Fitting a helical minibinder to an Abi family protein

The site on this Abi family protein is a long, mostly helical surface where aliphatic and aromatic side chains lie among charged and amide groups. A binder has to cover the greasy parts without stranding the polar ones, using side chains that fit the space available. All structures and effects here come from computation, with no experiment behind them.

Target sequence: MKDINAIKTYLKLSPESKPYLSCKEQIILLKDRGLIIDDEKFALMQLETISYYSLINSYSHFFKQKSNEFFVKGTHFRDLFHCYQNDMRLKNLYFKYLILIEQSLKNNVAAVVAKNFGVNEPKTSGLI

Starting binder sequence: GYKEYAEEFIEEMYEEFEELVERAKELGKKIVEKLGVDNPEYKKAMEKNLKKVEEYIDLFFEEAEEILE

Predicted starting complex, target first:
Amino acid sequence: MKDINAIKTYLKLSPESKPYLSCKEQIILLKDRGLIIDDEKFALMQLETISYYSLINSYSHFFKQKSNEFFVKGTHFRDLFHCYQNDMRLKNLYFKYLILIEQSLKNNVAAVVAKNFGVNEPKTSGLI
Amino acid sequence: GYKEYAEEFIEEMYEEFEELVERAKELGKKIVEKLGVDNPEYKKAMEKNLKKVEEYIDLFFEEAEEILE
């Protein structure tokens, strides 16, 4: 495993030179911050696929002590991953019903307007 | 925690759905005023649409609760 002291030194760089950490180095950092990673192969795959920002930064604040970057004792990588999964499911659900609701609100209005003002006229000038 | 955050997200989406409904009602009133007539076909169509939308909002809440279980 790579030296945590080298990673910590690298992270002291300015935000503009934001350190790039490989996914393996990210796992080392997360463990040093107190995150329990039961399946490192699984965690590596998720970090490579989703990204550190989308998976860790988005949900870490639910599991961190307020005064530092350390995870609350007993926090697992899967806890963050489950937050991500649920968030994606909720967002997908929202968009599903948004589309259905917008369609339901619009369909019959266009037909009534066309019937009263002529064929295929979405709006009559000066009326809508 | 996360559950409270997710419940706030669900409530915000409910409010966005309600805003869509209110905007559709406002547009409908403007259309009726511009037509210059009481159009029973338009009113009946809009009532049916709003009832269907209410059903979708209820389904959203049911399915969202299932996700959080």

The binder has two helices joined by a loop. Each mutant is built on the working design, the best so far, and compared with it. Substitutions are always in the binder, and the residues named as their contacts belong to the target.

The first mutant carries Y2E, L35M, M46I and L68F. Y2 rests against target F62, C83 and N86 and hydrogen-bonds to the D87 backbone, L35 meets F117, and M46 and L68 graze V109 and L90. Where these substitutions are made, predicted affinity falls steeply, and no reliable binding arrangement emerges. Trading a ring for a carboxylate near target D87 is a plausible cause, though it is not isolated.

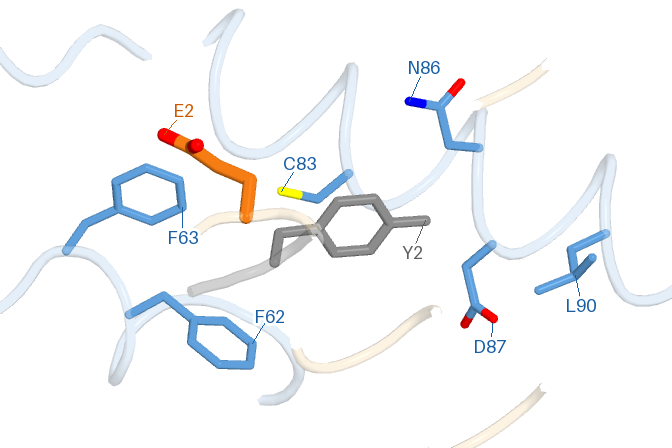
Y2E near target F62, C83, N86 and D87, with the old side chain gray, the new one orange and target residues blue. Dashes in these pictures mark polar contacts in a single prediction; some don't hold up in repeat predictions, and the text doesn't count them.

Next come E41Q and A64L. E41 forms a salt bridge with target K115, while A64 lightly touches L90 and L93. The thing to know about this pair is that it greatly weakens the modelled interaction. Q41 retains a hydrogen bond to K115, L64 adds no firm contact, and binder I67 loses target N86. Either the lost charge or crowding by leucine could contribute.

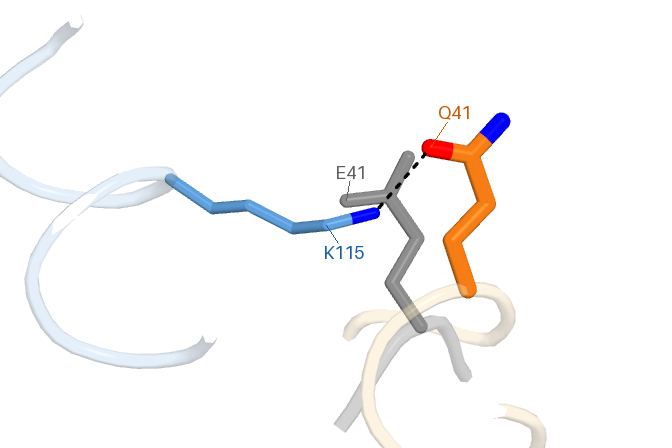
E41Q beside target K115.

M13Y, E16R, K34L and I57V follow. M13 lies against target Y94, E16 hydrogen-bonds to it, K34 has no steady partner, and I57 brushes I101. Owing to these substitutions, the complex is predicted to weaken. Y13 still meets Y94, but R16 hardly reaches it. The missing hydrogen bond may outweigh the contacts gained elsewhere.

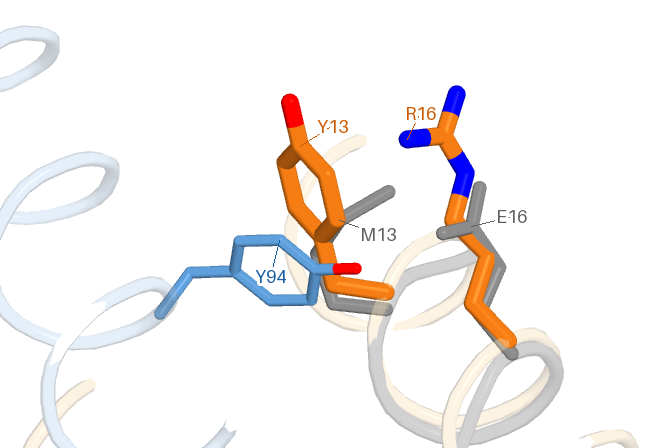
M13Y and E16R around target Y94.

Another mutant combines E16D and K34A with F60Y and I67L. F60 sits against target L93, Y94 and Y97, and I67 against N86, R89 and L90. With these changes, computed affinity slips. The shorter D16 gives up the hydrogen bond to Y94, Y60 also loses Y94, and L67 loses N86. Even conservative substitutions seem to disturb the fit here.

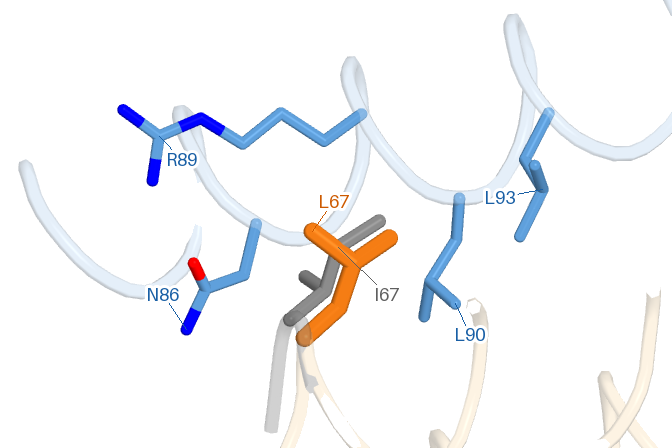
I67L among target N86, R89, L90 and L93.

N39E and Y56L alter a loop residue that hydrogen-bonds to target N116 and a ring that covers Y97, L100 and I101. The thing to know is that they leave the predicted interaction about where it was. E39 forms a salt bridge with K115 instead, and L56 reaches the same partners as tyrosine, suggesting that the ring is optional. The starting sequence remains the working design.

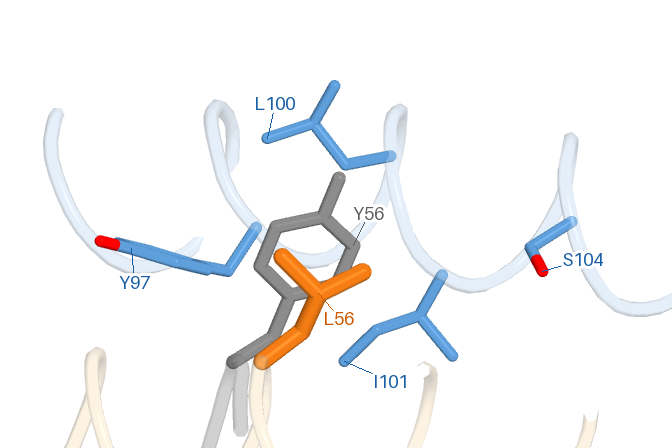
Y56L against target Y97, L100 and I101.

The next mutant has F9W, F17I, K34Y and A64V. F9 contacts target L90 and K91, and F17 spans Y94, Y97, L98 and I101, while K34 and A64 touch little. Owing to this set, the modelled complex weakens greatly. W9, Y34 and V64 each gain contact, but I17 loses Y97 and L98, and binder E63 loses its salt bridge to K96. Added bulk apparently does not make up for a poorer fit.

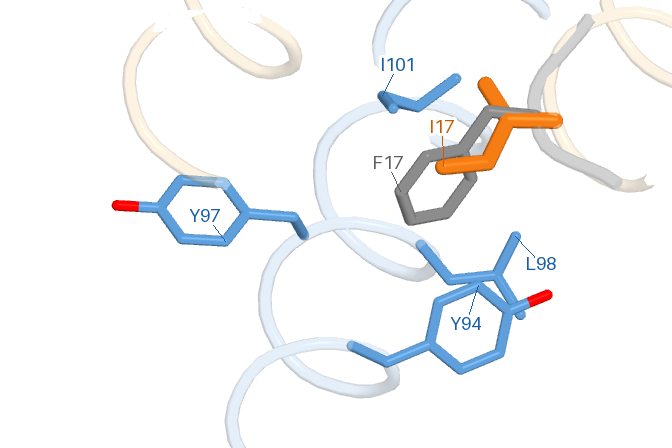
F17I facing target Y94, Y97, L98 and I101.

Y2F is tried with L59A, E63D and A64M. Y2 bonds to the target D87 backbone, L59 and E63 lean on Y97, E63 also pairs with K96, and A64 sits close to L93. Where these are changed, predicted affinity drops. F2 stays in place without the hydrogen bond, and D63 no longer reaches K96. M64 contacts L90, L93 and Y94 while binder F60 loses L93, so methionine may be displacing its neighbor.

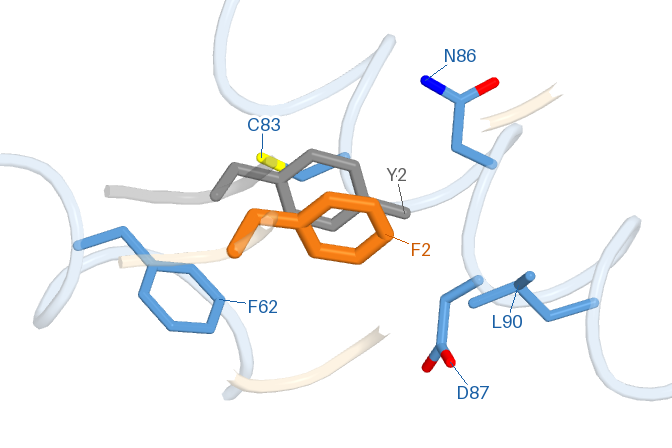
Y2F beside target F62, C83, N86 and D87.

Y5R and F17L change a ring lying on target F62 and the ring spanning Y94, Y97, L98 and I101. The thing to know about these two is that they strengthen the predicted interaction. R5 keeps F62 and adds a salt bridge to D87, as suits a long aliphatic chain with a positive tip. L17 gives up Y97 but holds L98, which isoleucine did not. Either may be responsible, and both enter the working design.

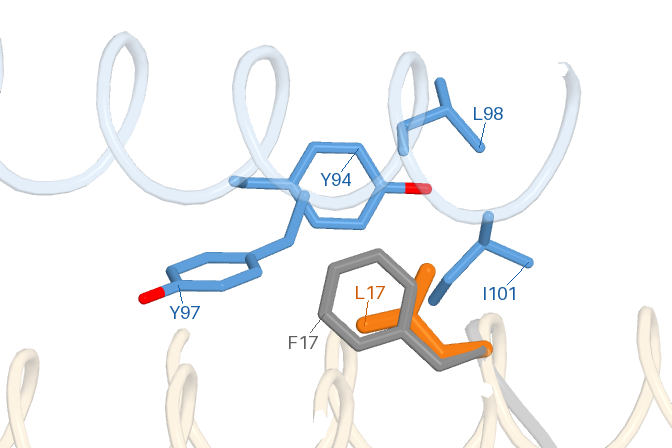
F17L facing target Y94, Y97, L98 and I101.

E41D is then paired with Y56L. In this background E41 only skims target K115, and Y56 still covers Y97, L100 and I101. With this pair, the complex is expected to hold much as before. D41 has no steady partner and L56 again keeps the tyrosine's contacts, so little seems to be at stake. Neither is kept.

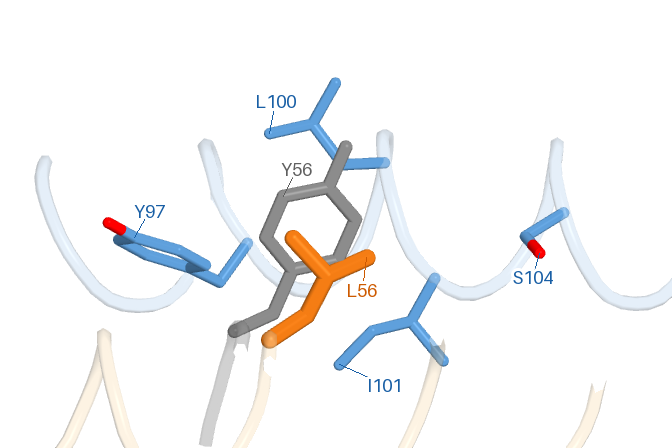
Y56L with target Y97, L100, I101 and S104.

Y2V, L35Q, Y42F and I67Y come together. Y2 now nestles among target Y59, F62, C83, N86 and D87, bonding to C83 and D87. L35 touches N116, Y42 touches V112, and I67 meets N86, R89 and L90. Where these are substituted, predicted affinity plunges and the binder's placement becomes uncertain. Valine can replace neither the reach nor the hydroxyl of Y2, although the other changes may also matter.

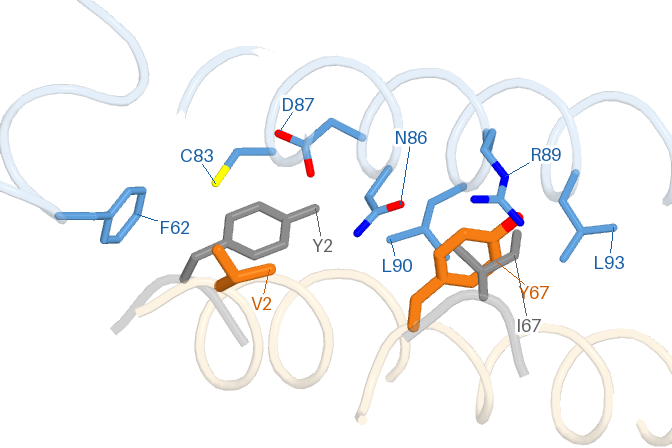
Y2V and I67Y, laid onto the earlier design's pose, near target F62, C83, N86, D87, R89 and L90.

M13F and N49Q replace the methionine against target Y94 and the asparagine bonded to N108. In the model, they weaken the interaction. F13 still meets Y94, Q49 shifts its hydrogen bond to S104, and binder F9, I31 and L35 lose contacts. Both mutants with a ring at position 13 fare worse, hinting that a flexible chain fits better, though neither tests this alone.

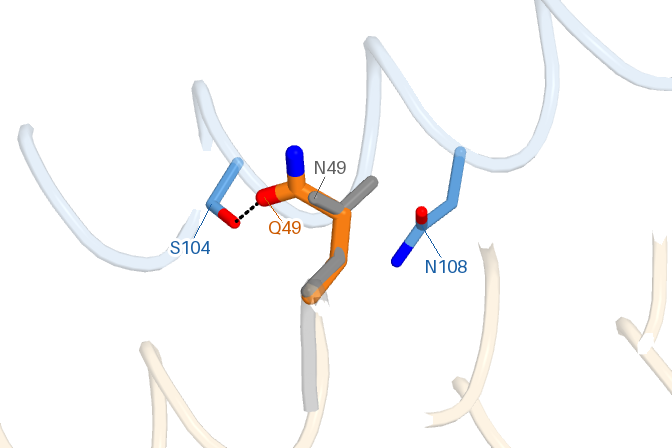
N49Q near target S104 and N108.

L35Y and E41L affect a leucine against target N116 and the glutamate skimming K115. After these substitutions, the predicted complex is about as stable as before, and the working design stands. Y35 keeps N116, and L41 has no lasting contact. With both aspartate and leucine tolerated at position 41, suspicion for the earlier E41Q and A64L result shifts toward A64L, though the background differs.

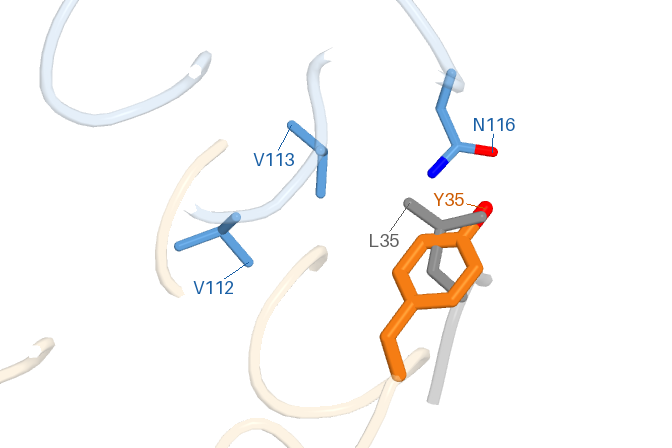
L35Y near target V112, V113 and N116.

The following mutant carries Y2K, E16R, V53T and E63Q. Y2 and E16 hydrogen-bond to target D87 and Y94, V53 rests on I101, and E63 pairs with K96. Where these are replaced, computed affinity falls sharply, leaving no trustworthy model of the complex. Lysine might complement D87, but it offers no ring, and the other changes remove acids and put a hydroxyl against a greasy surface. The blame cannot be divided.

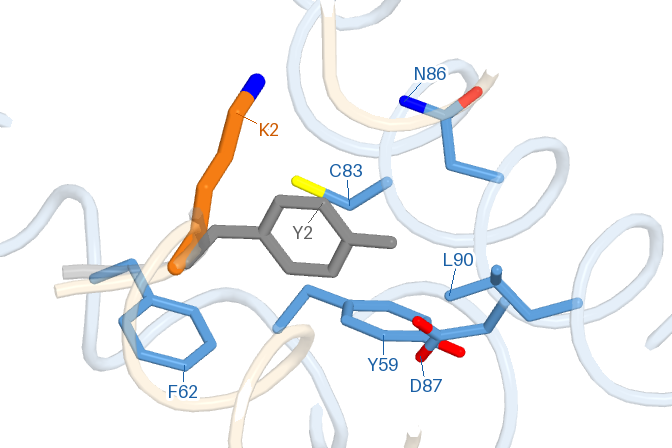
Y2K among target Y59, F62, C83, N86 and D87.

Y42W enlarges a ring touching target V112, and Y56A removes the one over Y97, L100 and I101. The thing to know here is that the modelled interaction is essentially unchanged. W42 keeps V112, A56 retains only Y97, and binder E63 loses its salt bridge while N49 gains a hydrogen bond to S104. Position 56 seems to contribute less than its contacts suggest, unless the gain offsets it. The mutant is set aside.

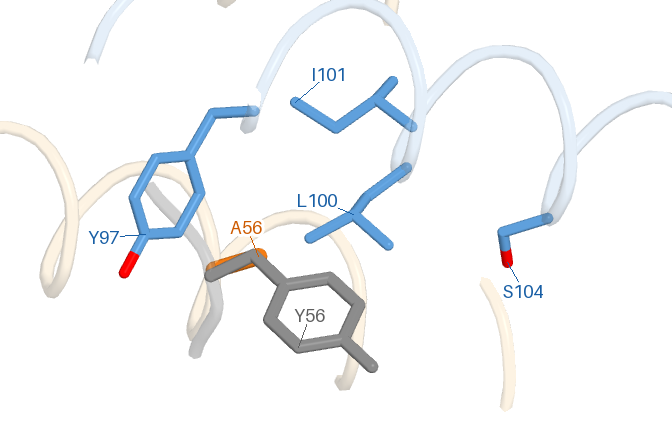
Y56A opposite target Y97, L100 and I101.

Next are A6D, F9Y, L20S and L50I. A6 and F9 face target L90, with F9 also on K91, while L20 rests on L105 and L50 grazes it. Owing to this group, the complex is predicted to weaken severely, with no dependable docking position. A likely reason is that it brings a charge and hydroxyl groups up against target leucines, where they would shed water without finding partners.

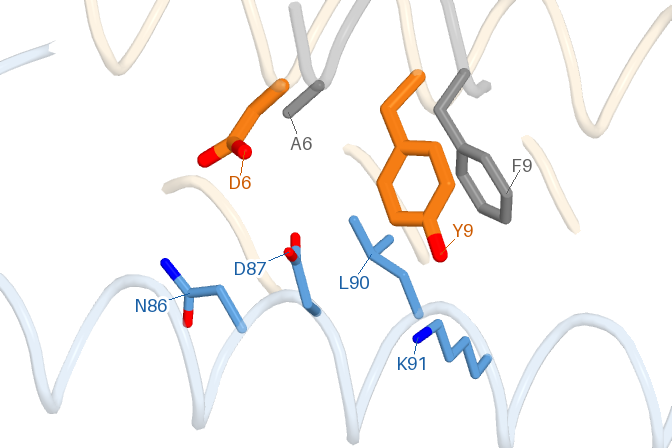
F9Y and A6D near target N86, D87, L90 and K91.

L20Y and F60V change the leucine on target L105 and the ring on L93, Y94 and Y97. Where both are made, predicted affinity drops steeply. Y20 moves to L98 and I101, V60 keeps only Y97, and binder I57 loses I101. Valine probably leaves a hollow, though the tyrosine may also fit poorly.

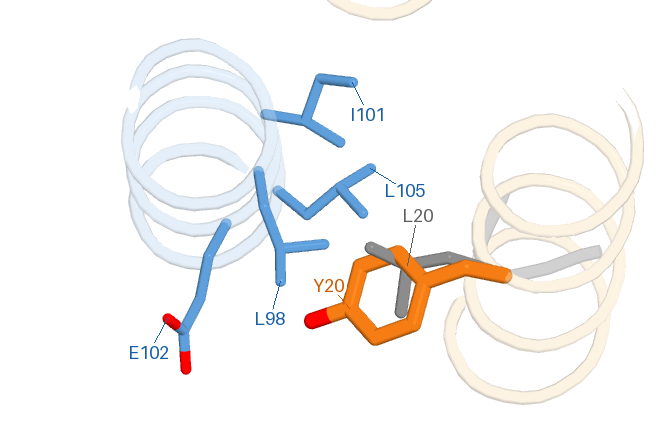
L20Y among target L98, I101, E102 and L105.

G1S, L20F, A24G and V53I form another mutant. G1 brushes target F62, L20 and A24 rest on L105, and V53 touches I101. The thing to know about this set is that it strengthens the computed interaction. F20 spreads over L98, I101 and E102, and I53 extends to S104 and L105. S1 and G24 make only light contact. The larger hydrophobic side chains probably fill this stretch better, perhaps with glycine making room for the ring. None is tested alone, and all four join the working design.

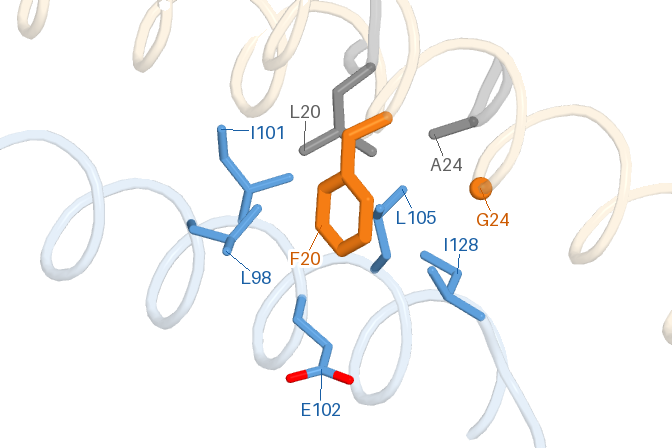
L20F and A24G near target L98, I101, E102 and L105.

L27R, K34E, V37A and D38S lie in and before the loop. L27 grazes target I128, K34 has no steady partner, V37 meets V112 and N116, and D38 skims N116. With these substitutions, the modelled complex holds about as well as before, and they are not adopted. R27 reaches L127, while A37 and binder M46 lose V112 and Y42 loses K115 and N116. This end of the interface appears forgiving.

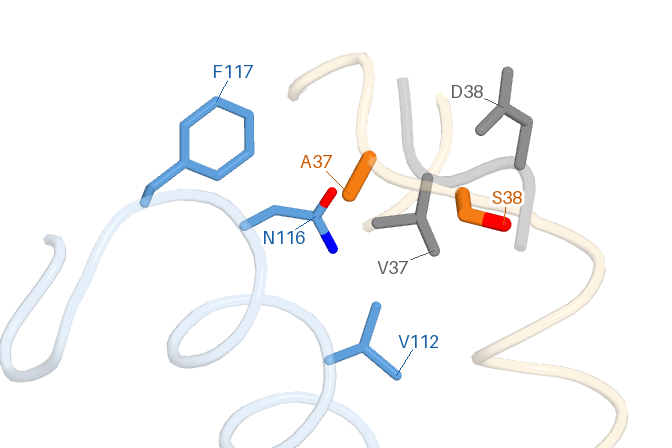
V37A and D38S near target V112, N116 and F117.

Y56L is also combined with L59S, both at positions that lean on target Y97. Where they are made, predicted affinity is preserved. L56 keeps Y97, L100 and I101, and even the small S59 still touches Y97, suggesting that neither position needs its original bulk. The working design is unchanged.

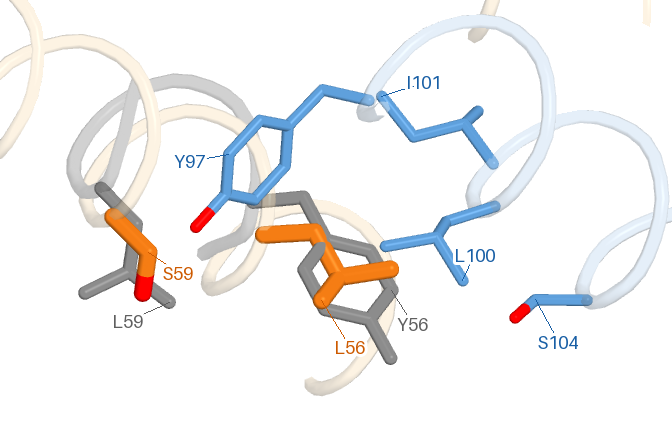
Y56L and L59S beside target Y97, L100 and I101.

The best design overall carries G1S, Y5R, F17L, L20F, A24G and V53I. It is predicted to bind better than the start, and its interface is modelled with confidence.

Final binder sequence: SYKERAEEFIEEMYEELEEFVERGKELGKKIVEKLGVDNPEYKKAMEKNLKKIEEYIDLFFEEAEEILE

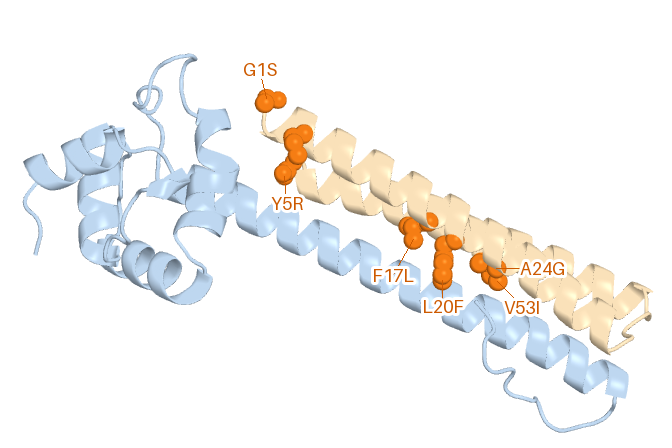
The final complex, with the target pale blue, the binder pale orange and side chains that differ from the start as orange spheres.

The predictions favor a binder with tyrosine at position 2, offering a ring to target F62, C83 and N86 and a hydrogen bond to D87, and arginine at 5 to pair with D87. Along the hydrophobic middle, they favor M13 and L17 against target Y94, F20 over L98 and I101 with glycine at 24, I53 across I101 and L105, and F60 against L93, Y94 and Y97. They also support keeping binder E16 beside Y94, N49 bonded to N108, E63 beside K96 and Y97, and I67 against N86, R89 and L90. Binder positions 56 and 59 and the region around the loop look comparatively free.

The predictions disfavor replacing Y2 or F60, enlarging A64, putting a ring at 13, and turning polar groups toward target L90 or L105. Since every mutant combines substitutions, these preferences remain inferences about the individual positions.